Designing a minibinder against a bacterial SprT-like protein

The surface that the binder covers on this bacterial SprT-like family protein is made mostly of loops and short strands. It mixes positively charged arginines with aromatic and other nonpolar side chains. The binder is a helical miniprotein of 64 residues.

Target sequence: MSREDAAARRLYAWEDRVVAPRDTSLVPFAQLQALVDHVWAAEGLRFPPRVRPLPRQARRTVARATRLAIEAPPELPSWVLLHELAHAMTSTAEGESAGHGPAFVGLYLGLLVRHARMPEAELVASLRTAGIDIDLAARPAFLG

Starting binder sequence: MTKQEKSNKIRDAILDYLYNDGEIIFINGGMSTREALEKLYKEAKKVGDKALMTALRKALRKVK

All structures and binding outcomes described here come from computational prediction, and none has been measured. Each trial makes one or more substitutions in the incumbent, the best binder so far, and is ranked against it.

1. What follows from D to W at position 49 and K to T at position 50? The binder's loop residue D49 forms a salt bridge with target R67 and lies against F142, while K50, in helix 4, shares a backbone hydrogen bond with target F142 and touches G144. The variant ranks worse, and its placement on the target becomes uncertain. Trading an acid for a bulky ring beside an arginine may be costly, but either substitution could be responsible.

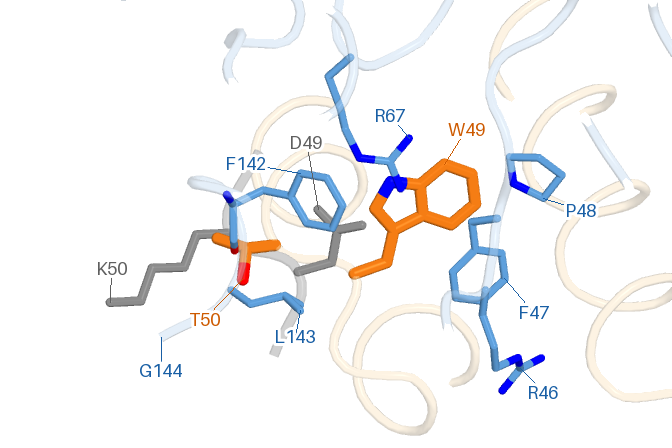
D to W at position 49 and K to T at position 50, overlaid on the earlier pose near target R67, F142 and G144, with old side chains gray, new ones orange and target residues blue. Here and below, any dashes link polar atoms that lie close in one sampled model; the text counts only contacts that most of the models share.

2. How does E to Q at position 43 fare? This helix 3 glutamate pairs with target R46 and rests on F47. The ranking hardly moves, so the incumbent stays. Glutamine keeps the F47 contact without the salt bridge, while binder D12 and K50 pick up contacts with target R50 and A93, respectively. The charge pair appears dispensable.

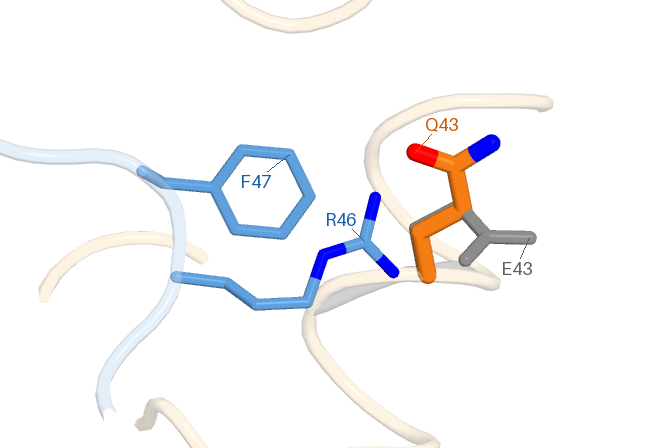
E to Q at position 43, with target R46 and F47.

3. What about K to Q at position 50 together with L to R at position 52? In helix 4, binder K50 meets target F142 and G144, and L52 leans on target F47. The pair ranks worse, with no reliable bound arrangement predicted. A charged arginine may be a poor replacement for leucine in a nonpolar contact, though the trial cannot separate the substitutions.

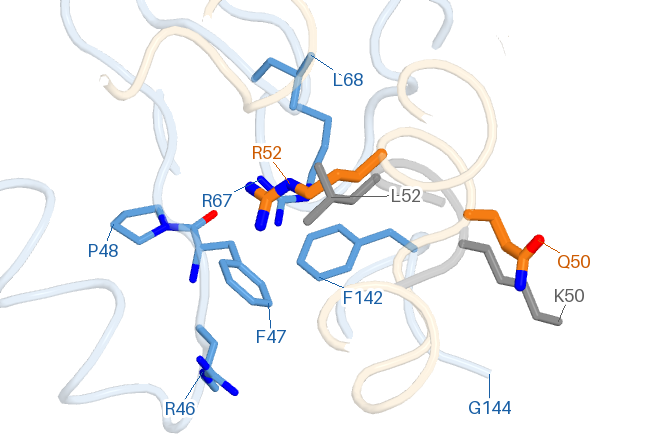
K to Q at position 50 and L to R at position 52, overlaid on the earlier pose near target F47, F142 and G144.

4. What does E to L at position 43 do? The binder's glutamate again starts out against target R46 and F47. The result is level with the incumbent, which is retained. Leucine only grazes F47, while binder S7 gains contact with that ring and K50 with target A93. Since both an amide and a hydrocarbon can replace the acid, this position seems to contribute little.

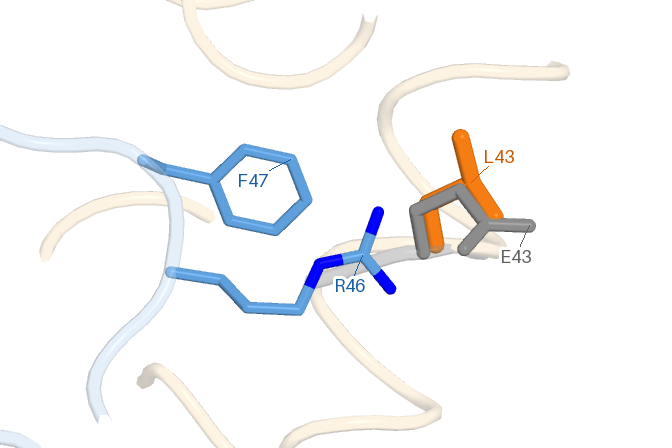
E to L at position 43, beside target R46 and F47.

5. How does the design respond to L to A at position 15? This helix 1 leucine makes only glancing contact with target L68. The variant ranks worse and has no dependable pose. So faint a contact does not explain the loss; the leucine might instead support the binder's own fold.

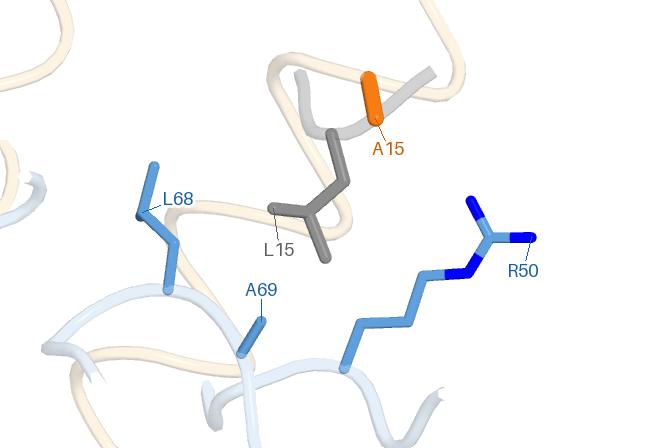
L to A at position 15, overlaid on the earlier pose near target R50, L68 and A69.

6. What comes of R to Y at position 11, D to W at position 16 and D to V at position 49? In helix 1, binder R11 lies against target P48 and D16 pairs with target R50; loop residue D49 meets target R67 and F142. Together they rank worse, leaving the docking in doubt. Removing acids that face arginines is a plausible cause, but so is losing R11.

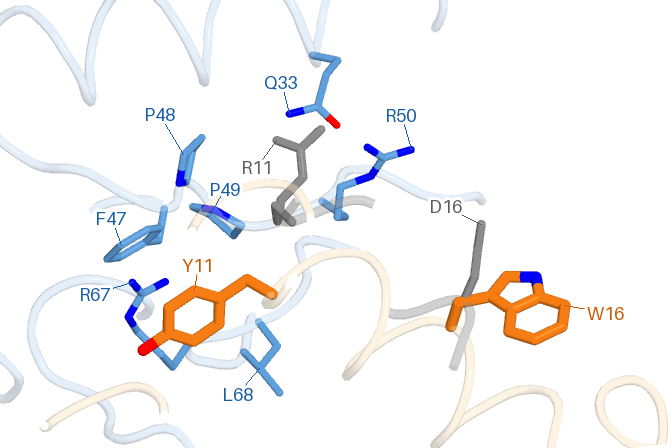
R to Y at position 11 and D to W at position 16, with target P48 and R50 among the residues drawn.

7. Where do R to I at position 11, D to W at position 12 and E to V at position 43 leave the design? Binder R11 touches target P48, D12 brushes R50, and E43 meets R46 and F47. It ranks worse, without a trustworthy placement. Position 43 has tolerated other replacements, so suspicion falls more on the helix 1 substitutions, although neither is tested alone.

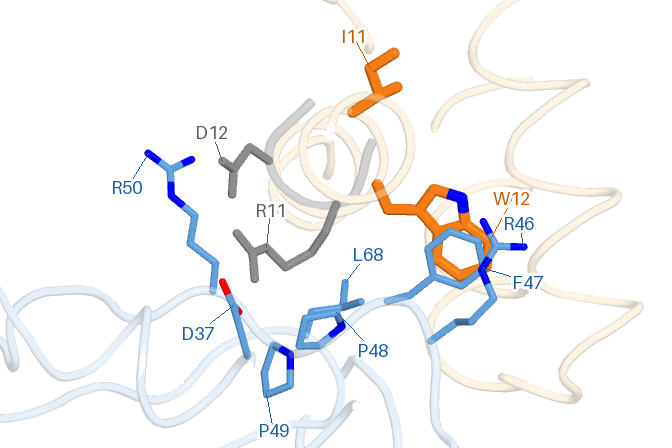
R to I at position 11 and D to W at position 12, overlaid on the earlier pose near target F47, P48 and R50.

8. What is the effect of Y to W at position 19? The helix 1 tyrosine sits against target R52 and A69. The ranking is essentially unchanged, and the tyrosine stays. Tryptophan keeps those partners and also reaches target R50 and L68, a reminder that wider contact need not improve predicted binding.

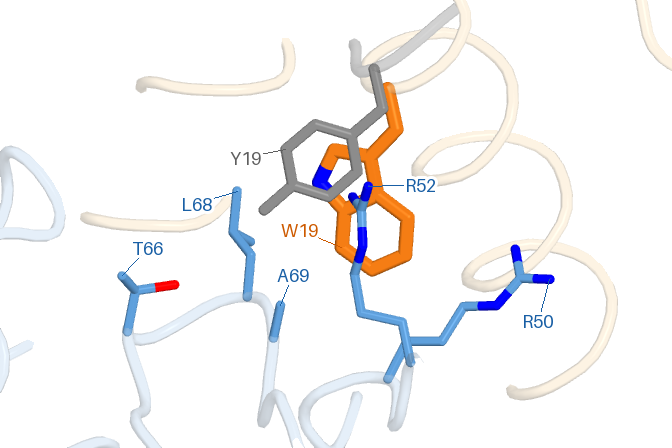
Y to W at position 19, with target R50, R52, L68 and A69.

9. How does K to E at position 3 turn out? This lysine, early in helix 1, has no lasting contact with the target. The variant ranks better and becomes the incumbent. The glutamate has no steady partner either, though binder D12 now settles against target R50. Direct contacts at position 3 cannot explain the gain; removing a positive charge near an arginine-rich surface may help, as may an acid that stabilizes the start of the helix.

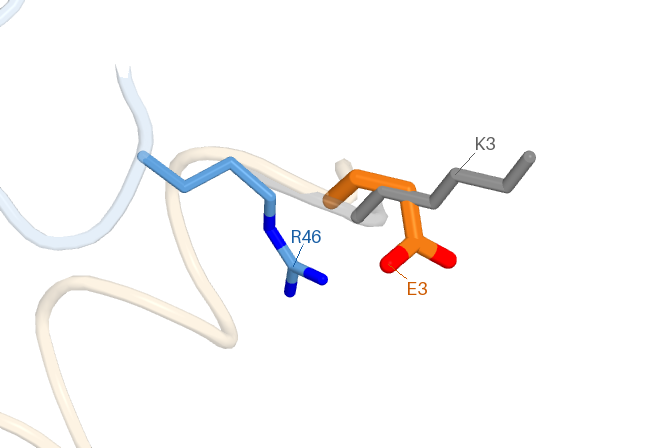
K to E at position 3, shown with target R46.

10. What happens with V to I at position 47, K to L at position 50 and L to A at position 52? In the incumbent, helix 3 residue V47 just brushes target L143, K50 has its backbone bond to target F142 and contact with G144, and L52 rests on target F47. This variant ranks far better, and all three substitutions are carried forward. The binder shifts on the target: I47 lies against F47 and makes a backbone hydrogen bond with R46, L50 covers F142, and A52 only skims L68. In helix 1, E3 now pairs with target R46, Q4 meets P48 and N8 meets R50. Binder D12 loses its hold on target R50, and L40 leaves F47. Nonpolar side chains on both phenylalanines, with a smaller residue at 52, may permit a better fit, but no single substitution can take the credit.

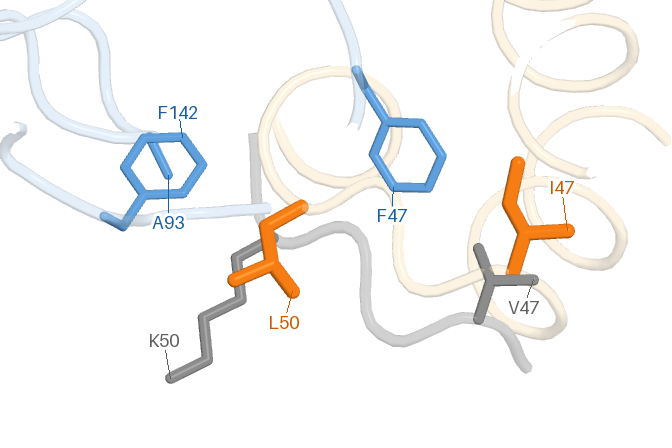
K to L at position 50 and V to I at position 47, with the old binder overlaid on the new pose near target F47, A93 and F142.

11. What does I to M at position 47 bring? The binder's isoleucine contacts target F47 and has a backbone hydrogen bond with R46. Methionine ranks worse. It keeps both interactions, but binder R11 loses its bond to the backbone of target R67 and sits close to that residue's like charge. Binder A55 leaves target L68, and K58 moves its bond from target E94 to A93. The stiffer, branched isoleucine may hold the wider interface in better register.

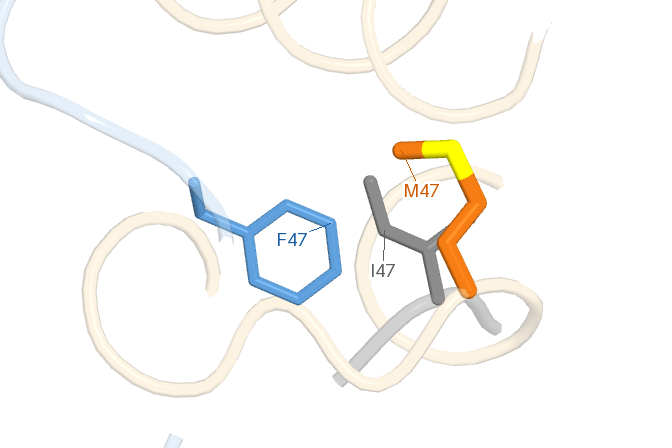
I to M at position 47, beside target F47.

12. How do E to V at position 3, L to Q at position 15 and I to L at position 47 fare? Binder E3 pairs with target R46, L15 now lies across R50, R52 and A69, and I47 engages R46 and F47. The combination ranks far worse. V3 touches target F47 without the salt bridge, Q15 lets go of R50, and L47 only grazes R46 and F47. Binder R11 again trades its bond to target R67 for a close approach of like charges. Positions 15 and 47 have each proved sensitive alone, making them likely contributors, though the blame cannot be divided.

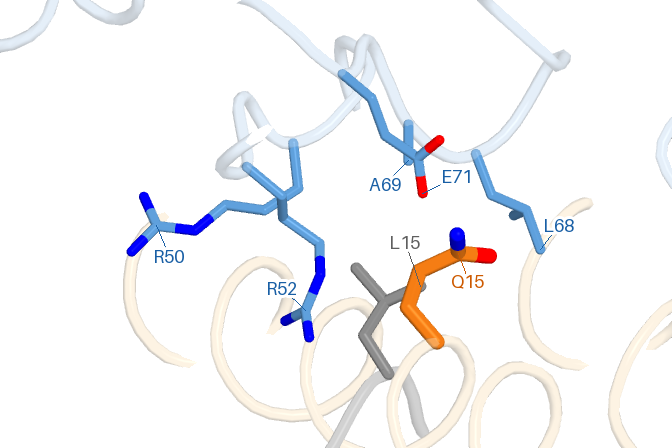
L to Q at position 15, with target R50, R52 and A69 among the residues drawn.

13. What about E to M at position 3 by itself? The binder's glutamate forms a salt bridge with target R46. The two designs rank about equally, and the glutamate is kept. Methionine merely brushes R46 and F47, so the bridge seems to add little. This fits the idea that the earlier gain here came from removing lysine.

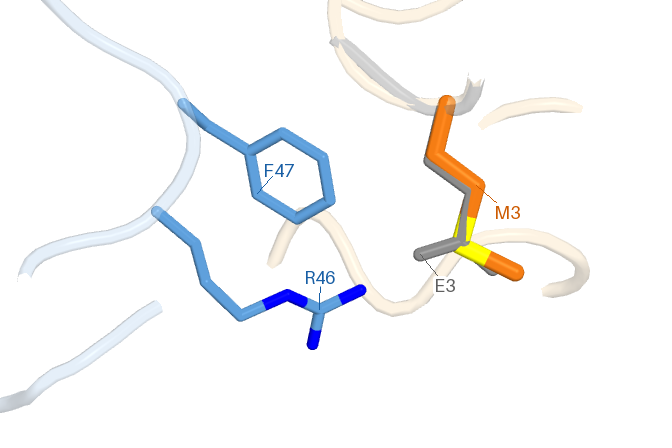
E to M at position 3, with target R46 and F47.

14. What results from D to S at position 16? In the current pose, this helix 1 aspartate pairs with target R52. There is no real change in rank, and the incumbent stands. Serine makes scant contact with R52, and binder D12 also loses its salt bridge and backbone bond there, while binder R11 and L15 gain contact with target L68. Either the new packing compensates or these polar links are worth little.

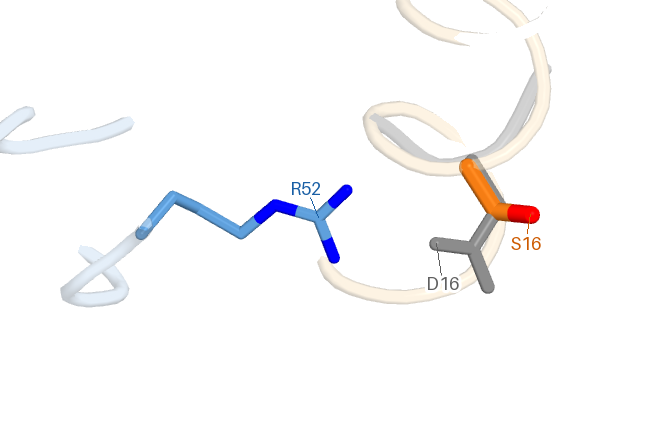
D to S at position 16, beside target R52.

15. How does the binder take G to A at position 48 with A to R at position 51? Its loop glycine lightly touches target R46 and F47, and A51 in helix 4 sits against target R67. The variant ranks far worse, and no convincing complex emerges. An arginine facing another arginine could be repelled, and the loop may need glycine's backbone freedom; either or both could account for the drop.

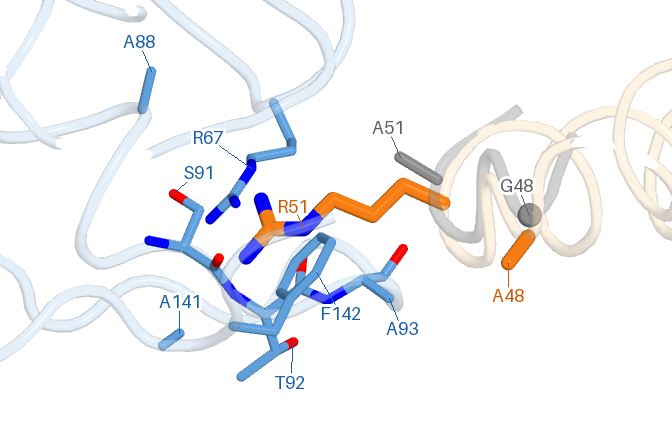
A to R at position 51 and G to A at position 48, overlaid on the earlier pose near target R67, A93 and F142.

16. What follows from E to Q at position 3, A to F at position 51 and T to L at position 54? Binder E3 pairs with target R46, A51 touches R67, and T54 in helix 4 touches E94. The ranking stays much the same, so none is adopted. Q3 gives up the salt bridge, F51 spreads over target R67, G95 and F142, and L54 keeps the E94 contact. Position 51 apparently has room for a large neutral side chain, although opposing effects could be cancelling.

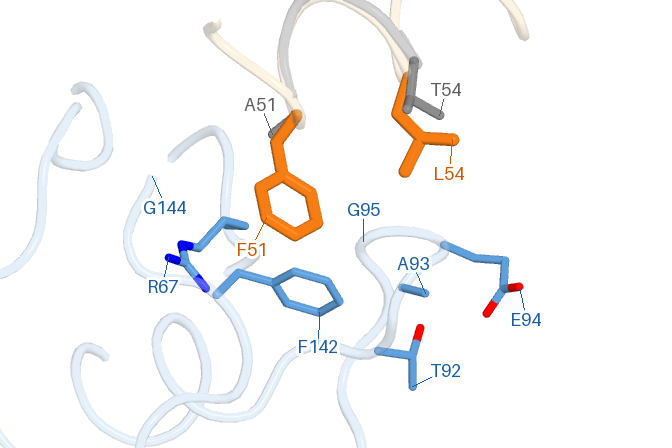
A to F at position 51 and T to L at position 54, with target R67, E94, G95 and F142.

17. What does A to G at position 51 do? The binder's alanine rests against target R67. Glycine ranks roughly level, leaving the incumbent in place. It has only faint contact with target R67 and F142, and binder R11 and L15 gain contact with L68 as some hydrogen bonds rearrange. With both glycine and phenylalanine tolerated, size seems unimportant here, which makes charge or the loop substitution likelier explanations for trial 15.

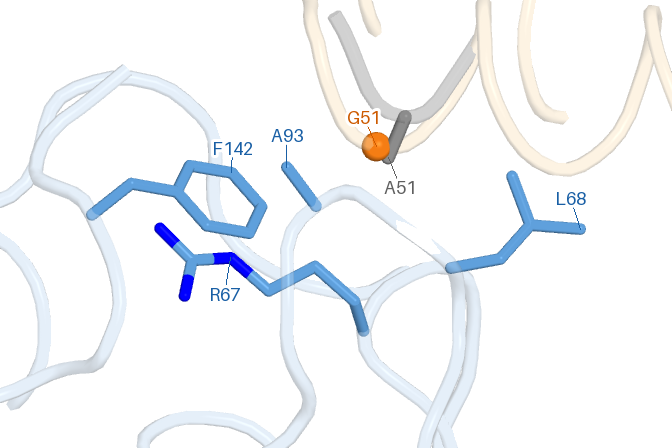
A to G at position 51, with target R67 and F142.

18. How do G to S at position 29 and T to V at position 54 compare with the incumbent? The binder's loop glycine has no regular target partner, and T54 touches target E94. The pair ranks better, and both are kept. S29 still makes no steady contact, whereas V54 lies against target A93 as well as E94. Binder L50 also reaches A93, and R11 gains the contact with target L68 that A55 loses. Replacing threonine's hydroxyl with a methyl may suit A93, but leucine brought no evident gain in trial 16, and an indirect effect of S29 remains possible.

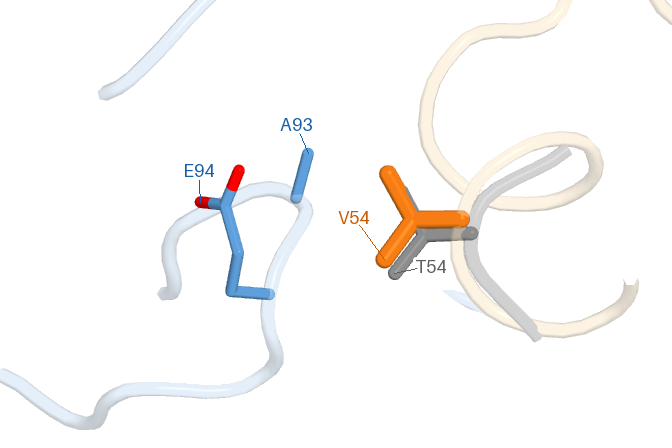
T to V at position 54, beside target A93 and E94.

The design from trial 18 is the best overall. It ranks far better than the start, with a confidently predicted interface, and carries E3, S29, I47, L50, A52 and V54.

Final binder sequence: MTEQEKSNKIRDAILDYLYNDGEIIFINSGMSTREALEKLYKEAKKIGDLAAMVALRKALRKVK

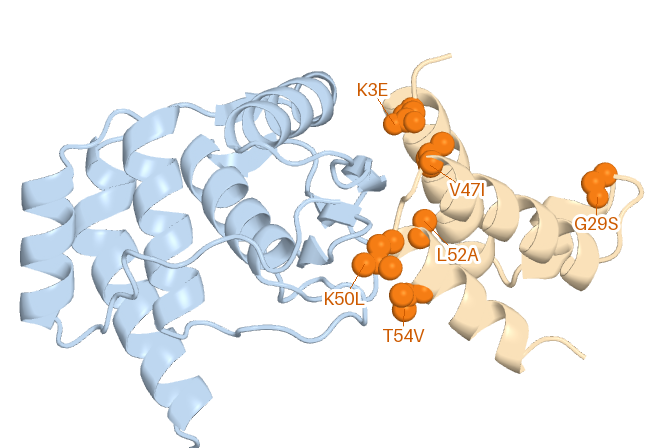
The whole final complex, with the target pale blue, the binder pale orange and side chains that differ from the start as orange spheres.

The predictions favor a binder that fits nonpolar side chains against target F47, F142 and A93. Binder position 47 does best with isoleucine, and even methionine ranks worse. Leucine at 50, alanine at 52 and valine at 54 belong to favored combinations, though their separate contributions are unknown. In helix 1, the predictions favor keeping L15 across target R50, R52 and A69. They also support R11, which hydrogen-bonds to the backbone of target F47, P48 and R67, although it is never replaced alone.

Individual salt bridges appear to matter less: the binder's acids at 3 and 16, and at 43 in the starting pose, can each give way to a neutral residue with little predicted cost. Extra aromatic bulk at 19 or 51 brings no evident benefit. The predictions argue against lysine at position 3, a small or polar residue at 15 and, more tentatively, arginine at 51 facing target R67 or the loss of glycine at 48.